Q: The target is an N-acetyltransferase from the Terrabacteria group.
Target sequence: MRYISSKHIPTEELQKLYNDAGWFNYTYDLNKLNQAFSHSLYVLSVWDDTELIGLIRLVGDGISIVLIQDLLVKTKYQNQGIGSSLIDKVLKRYKDVMQIVCLTDNQENTKSFYKKRGLSHVSNYNVVAMAEIKPHI
Starting minibinder: DIELIELFDEDGDEYVLPYEDREENYEIVENFILKFASAPKSKEARKEVVEEYQAILEERMRRR

The two are predicted to dock like this:
């Protein structure tokens, strides 16, 4: 498997990856999805031949804040350490950033995944997250 | 601005492709990704892909 840092990923492969995850809210408008990728801070993708099998997409300034916006691995390739490899690489790259943040599933295994890497619930810092989330891109 | 594409193969070898982050280069970058990801499992084949696209991108910079 090959890891590639690029914000510009073939649209057909993005569509397959996001749709595999059931993230149809992101593939609703592929042009806007490509724009979102081009405005991202850092994108690391993992490939098996010409198949995009996973990615991590970061937004932010890379100095005061990095937001882990997307972390996806195709269902067929899950539980093989690919998600861990993706996040561990970006945490090393941004080890000096003041804040690393994500919004993620309210599931114990997902919370444990991030806790092992030093991310804790925002209430430990005496703050909360506030959001408005629209149905699609 | 100059962006860097960093690439890591199965053996832990690293490659870098610099490019100018402009819309006219995006299709070239996407084609590079596919060609690098599917390149034969040899350091020489992967390096040849990087060198090919480095030359393409460098020529576009000279035309400015």
């Amino acid at each position: 498997m090959r890891y590639i840092s690029s914000k510009h990923i073939p649209t057909e492969e993005l569509q397959k990856l996001y749709n595999d995850a059931g993230w149809f809210n992101y593939t609703y408008d592929l042009n806007k999805l490509n724009q979102a990728f081009s405005h991202s801070l850092y994108v690391l993708s993992v490939w098996d031949d010409t198949e995009l099998i996973g990615l991590i997409r970061l937004v932010g300034d890379g100095i005061s804040i990095v937001l882990i916006q997307d972390l996806l691995v195709k269902t067929k390739y899950q539980n093989q350490g690919i998600g861990s490899s993706l996040i561990d690489k970006v945490l090393k790259r941004y080890k000096d950033v003041m804040q690393i943040v994500c919004l993620t599933d309210n599931q114990e295994n997902t919370k444990s995944f991030y806790k092992k890497r030093g991310l804790s619930h925002v209430s430990n810092y005496n703050v909360v997250a506030m959001a408005e989330i629209k149905p699609h891109i | 601005d100059i962006e860097l594409i960093e690439l890591f193969d199965e053996d832990g070898d690293e490659y870098v492709l610099p490019y100018e982050d402009r819309e006219e280069n995006y299709e070239i970058v996407e084609n590079f990704i596919l060609k690098f990801a599917s390149a034969p499992k040899s350091k020489e084949a992967r390096k040849e892909v990087v060198e090919e696209y480095q030359a393409i991108l460098e020529e576009r910079m000279r035309r400015r």

A: All structures here are computed models, so every effect on binding is a prediction, not a measurement.

Q: What verdict would you give the first step, Tyr19Met with Leu34Ile in the binder?

A: Unfavourable; predicted binding goes down. In the binder's second strand, Tyr19 hydrogen-bonds to target His8 and rests against it, whereas methionine only grazes it. In the first helix, Ile34 keeps leucine's contacts with target Pro10 and Trp47 and adds Thr50. Elsewhere, the binder loses Asp21's hydrogen bond to His8, Glu10's packing against target Arg2 and Ser38's against target Asp49. A looser hold on His8 may contribute, but neither edit is tested alone. The starting design remains the reference, meaning the best so far.

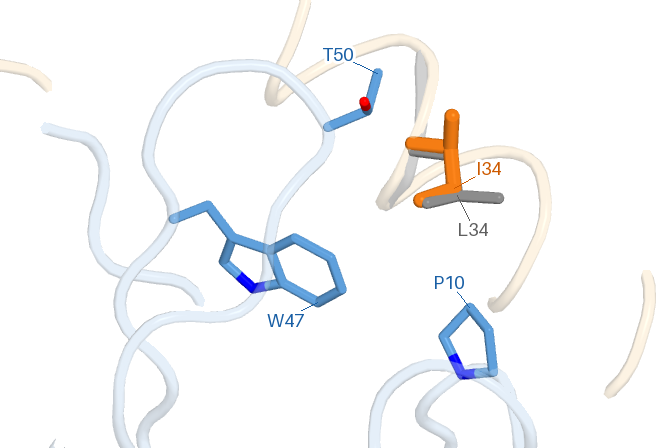
Leu34Ile beside target Pro10, Trp47 and Thr50, with the old side chain gray, the new one orange and target residues blue. In every panel, a dashed line is a polar contact in that particular model; the text goes by what most predictions agree on, which may be fewer bonds.

Q: Does Tyr19Phe with Val29Ile make the binder bind better?

A: No, it is predicted to bind worse. Phenylalanine still lies against target His8 but lacks the hydroxyl for a hydrogen bond. Binder Asp21 again loses its bond to His8, and Glu10 its packing against target Arg2. Position 29, in the first helix, only skims target Ser6 and His8 with either side chain. Weaker polar contact with His8 is a possible cause, though Val29Ile may share the blame.

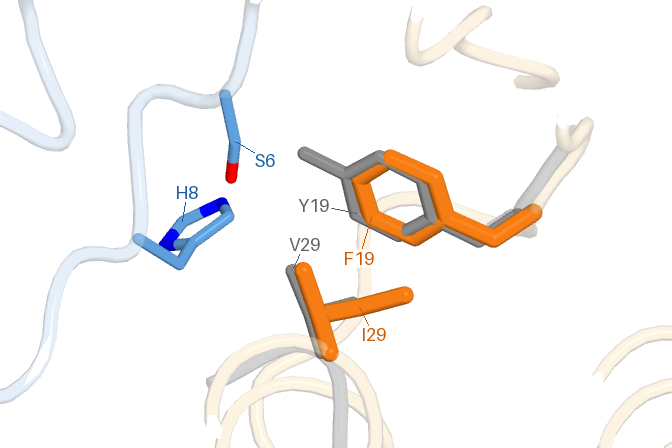
Tyr19Phe and Val29Ile near target Ser6 and His8.

Q: What happens to binding when the binder carries Asp21Asn?

A: It probably stays level. Swapping this loop residue's carboxylate for a neutral amide reduces its hydrogen bond with target His8 to a faint contact. That bond seems dispensable on its own. The reference keeps Asp21.

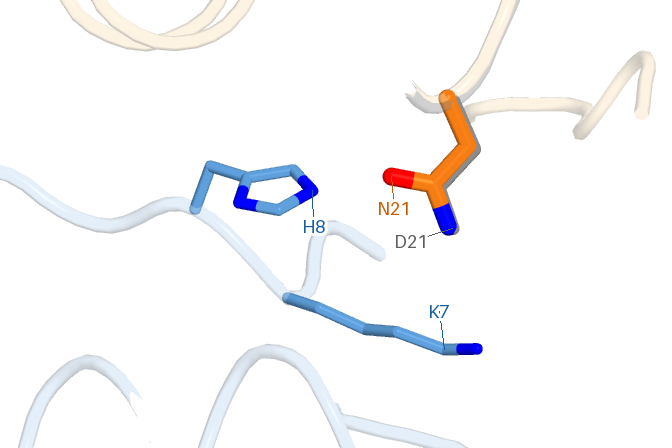
Asp21Asn near target Lys7 and His8.

Q: What is your verdict on Leu7His?

A: Unfavourable; modelled binding falls. Leu7, in the binder's first strand, sits against target Ile4, while histidine contacts target Arg2 instead. Binder Glu10 loses both its packing and its salt bridge with Arg2, although Phe8 gains contact with target Leu44. A bulky polar ring may be a poor neighbour for the hydrophobic Ile4.

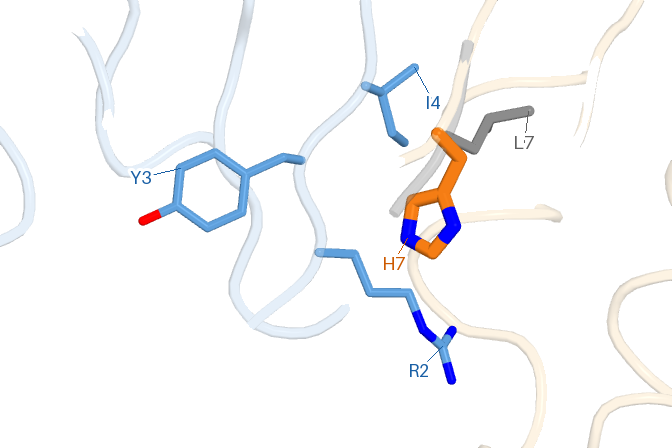
Leu7His beside target Arg2, Tyr3 and Ile4.

Q: Does Phe36Ile improve binding?

A: No, the prediction is weaker binding. Phe36, in the first helix, lies against target Arg2 and Ile4. Isoleucine keeps only the backbone hydrogen bond to Arg2, and binder Glu10 lets go of target Met1 and Arg2. Binder Phe8 reaches target Leu44 and Pro40 gains a backbone bond to Arg2, without making up the loss. The shorter, branched side chain probably cannot cover what the ring does.

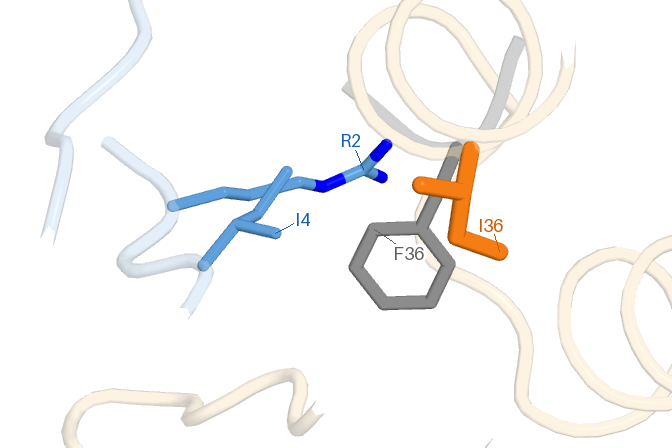
Phe36Ile beside target Arg2 and Ile4.

Q: What happens to binding with Leu7Ala?

A: It probably improves, and this design becomes the reference. Alanine touches target Ile4 just as leucine does, so the contacts do not explain the gain. Given the histidine result, one inference is that a small nonpolar group lets this strand settle more comfortably against the target.

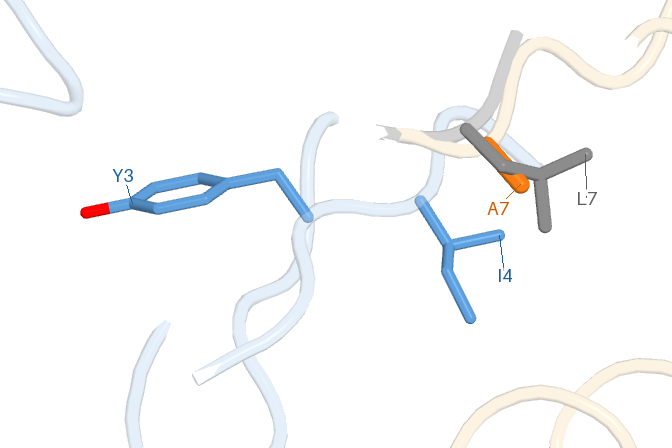
Leu7Ala beside target Tyr3 and Ile4.

Q: How would you judge Glu30Ile with Ala39Leu?

A: Unfavourable; computed binding drops below the reference. In the first helix, Ile30 touches target His8, Ile9 and Pro10, as glutamate does. In the loop after that helix, Leu39 keeps alanine's backbone hydrogen bond to target Arg2. The added hydrophobic bulk finds no new partner, and the contacts reveal neither the cause nor the edit responsible.

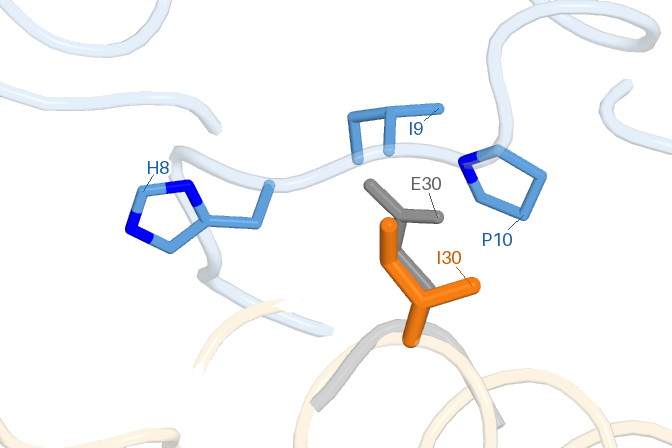
Glu30Ile beside target His8, Ile9 and Pro10.

Q: Does the binder do better with Glu6Asp and Ile33Leu?

A: No, it is expected to bind worse. In the first strand, Asp6 preserves glutamate's backbone hydrogen bonding with target Ser5 and its salt bridge to target Arg93. In the first helix, Leu33 retains isoleucine's contacts with target Ile4, Ser6 and Trp47 and adds Ile9. No lost contact accounts for the decline; the shorter acid or the shifted branch point might fit less well.

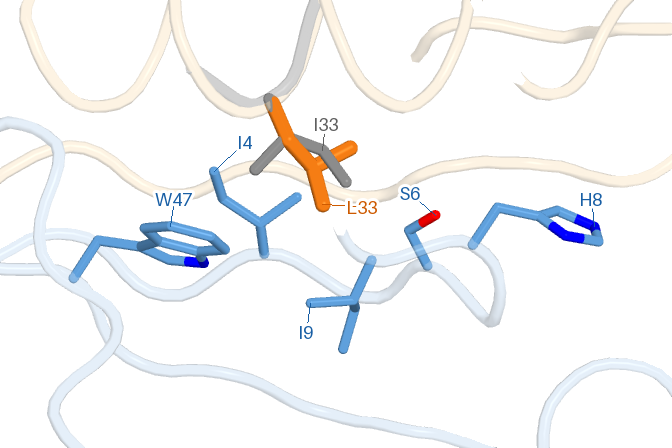
Ile33Leu among target Ile4, Ser6, His8, Ile9 and Trp47.

Q: What does Leu34Asn do to binding?

A: It probably deteriorates sharply. Leucine nestles against target Pro10 and Trp47, whereas asparagine merely brushes them and Thr50. These rings offer a largely nonpolar surface, poorly suited to a small polar amide. Since this edit comes alone, it strongly suggests that hydrophobic packing at position 34 helps anchor the binder.

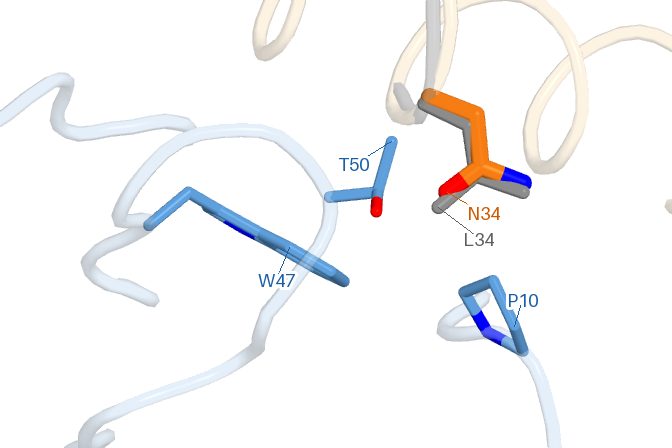
Leu34Asn beside target Pro10, Trp47 and Thr50.

Q: What verdict would you give Glu6Leu with Glu30Asp?

A: Very unfavourable; predicted binding goes far down. Leu6 keeps the backbone bonds to target Ser5 but has no charge to pair with target Arg93. The shorter Asp30 touches target Pro10 but no longer His8 or Ile9. Binder Ala7 also parts from target Ile4, and Tyr19 loses its hydrogen bond to His8. Lost charge and lost reach could both matter, and this step cannot separate them.

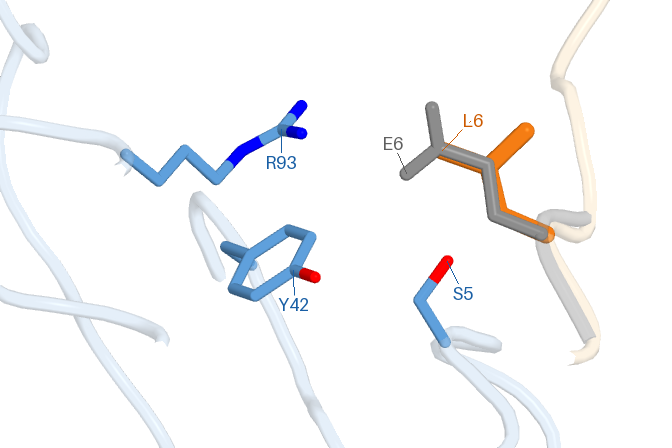
Glu6Leu near target Ser5, Tyr42 and Arg93.

Q: Does Glu10Asp strengthen binding?

A: No, the models have it binding worse. In the reference, this loop glutamate rests against target Met1, while aspartate only grazes Met1 and Tyr3. Binder Ala7 loses target Ile4, though Phe8 gains target Lys89 and Pro40 a backbone bond to target Arg2. The charge is unchanged, so side-chain length is the likelier issue.

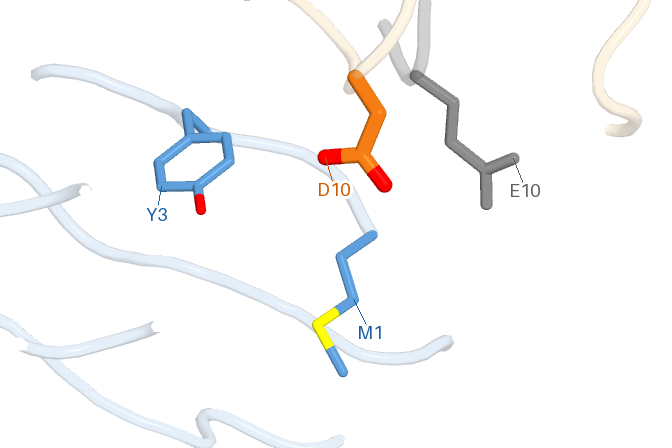
Glu10Asp near target Met1 and Tyr3.

Q: What happens when the binder carries Ser38Lys?

A: Binding probably weakens. Ser38, at the end of the first helix, sits against target Asp49. Lysine might seem a natural partner for that acid, but it forms no salt bridge and contacts target Thr50 instead.

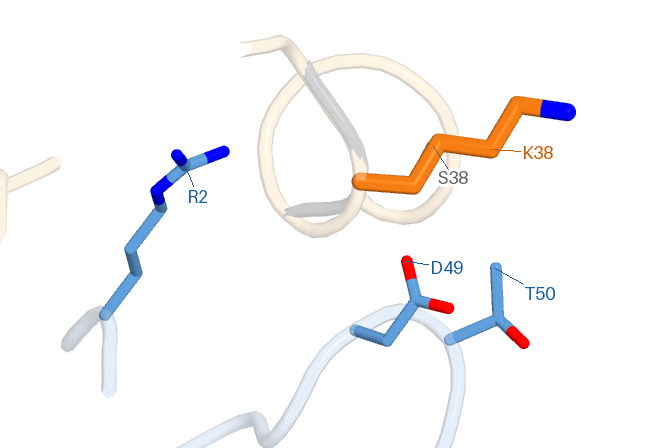
Ser38Lys near target Arg2, Asp49 and Thr50.

Q: And your verdict on Ser38Asp?

A: Unfavourable; expected binding declines. Aspartate also shifts to target Thr50, and it brings a negative charge close to target Asp49. Repulsion may contribute, but since either charge fares worse, the broader inference is that a small neutral side chain suits this spot.

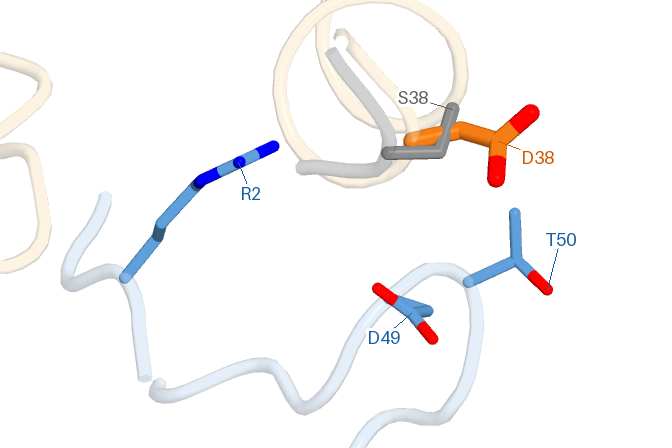
Ser38Asp near target Arg2, Asp49 and Thr50.

Q: Does Arg46His with Val50Ile make the binder bind better?

A: Yes, predicted binding goes up greatly, and this becomes the reference. Both positions lie in the second helix. Arg46 holds a positive charge near target Arg2, whereas the shorter, mostly neutral histidine has only marginal contact with it. Neither Val50 nor Ile50 makes lasting contact with the target, but binder Leu34 now also reaches target Thr50. Relief of repulsion is plausible, and so is better packing within the binder; neither edit can be credited alone.

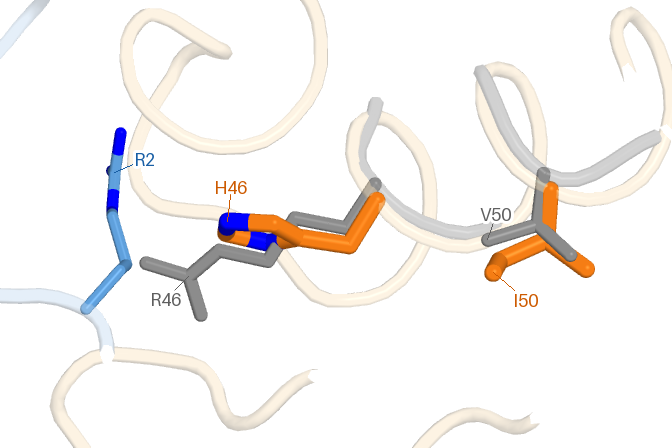
Arg46His and Val50Ile, with target Arg2.

Q: What happens to binding with Lys41Asn?

A: It probably stays level. This residue, in the loop between the helices, only skims target Arg2 before and after. Its charge may be too peripheral to matter, and the reference keeps lysine.

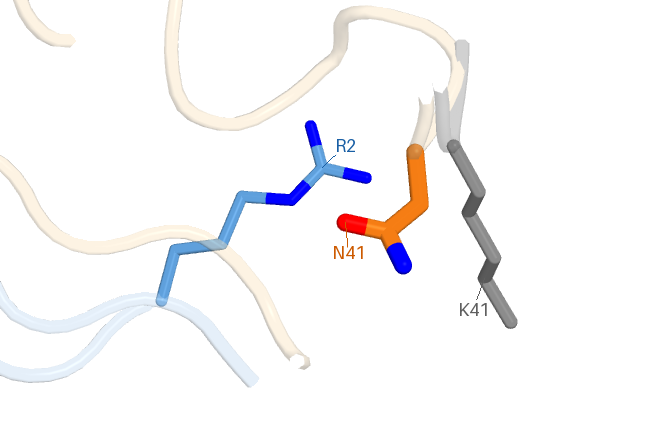
Lys41Asn near target Arg2.

Q: How would you judge Leu4Thr?

A: Neutral; modelled binding is flat, and the reference stands. Either side chain at this first-strand position has only slight contact with target Ser5. Binder Tyr19 loses its hydrogen bond to target His8 with no evident cost, which cautions against blaming that bond alone for the earlier declines.

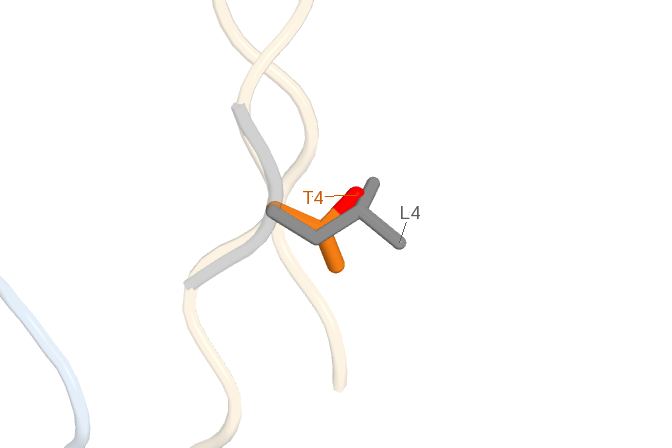
Leu4Thr, with no target residue close enough to be drawn.

Q: Which design is best overall?

A: The one carrying Leu7Ala, Arg46His and Val50Ile. It is predicted to bind far better than the start, with a confidently modelled interface.
Final sequence: DIELIEAFDEDGDEYVLPYEDREENYEIVENFILKFASAPKSKEAHKEVIEEYQAILEERMRRR

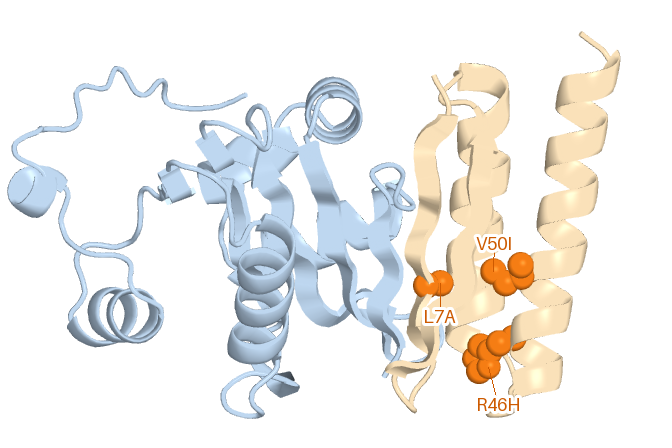
The whole final complex, with the target pale blue, the binder pale orange and the side chains that differ from the start as orange spheres.

Q: What does this target want from a binder?

A: The predictions favour a strand paired along the target's own, with binder Glu6 and Phe8 making backbone bonds to target Ser5 and Tyr3. They favour a small nonpolar residue at binder position 7 beside target Ile4, and glutamate's length at position 10 beside target Met1. Binder Glu3 and Glu6 supply acids for target Lys7 and Arg93.

Along the binder's first helix, the models favour hydrophobic cover: Leu34 on target Pro10 and Trp47, Ile33 between target Ile4 and Trp47, and the Phe36 ring on Ile4. The backbone at Ala37 and Ala39 holds target Arg2, while Tyr19, Tyr26 and Glu30 surround target His8. The support for Glu6, Tyr19, Glu30 and Ile33 is less certain, since each is changed only in paired edits.

Above all, the predictions argue against a polar residue like asparagine at binder position 34. They also disfavour histidine at 7, losing the ring at 36 and either charge at 38. They favour His46 and Ile50 together, possibly because this removes a positive charge from beside target Arg2.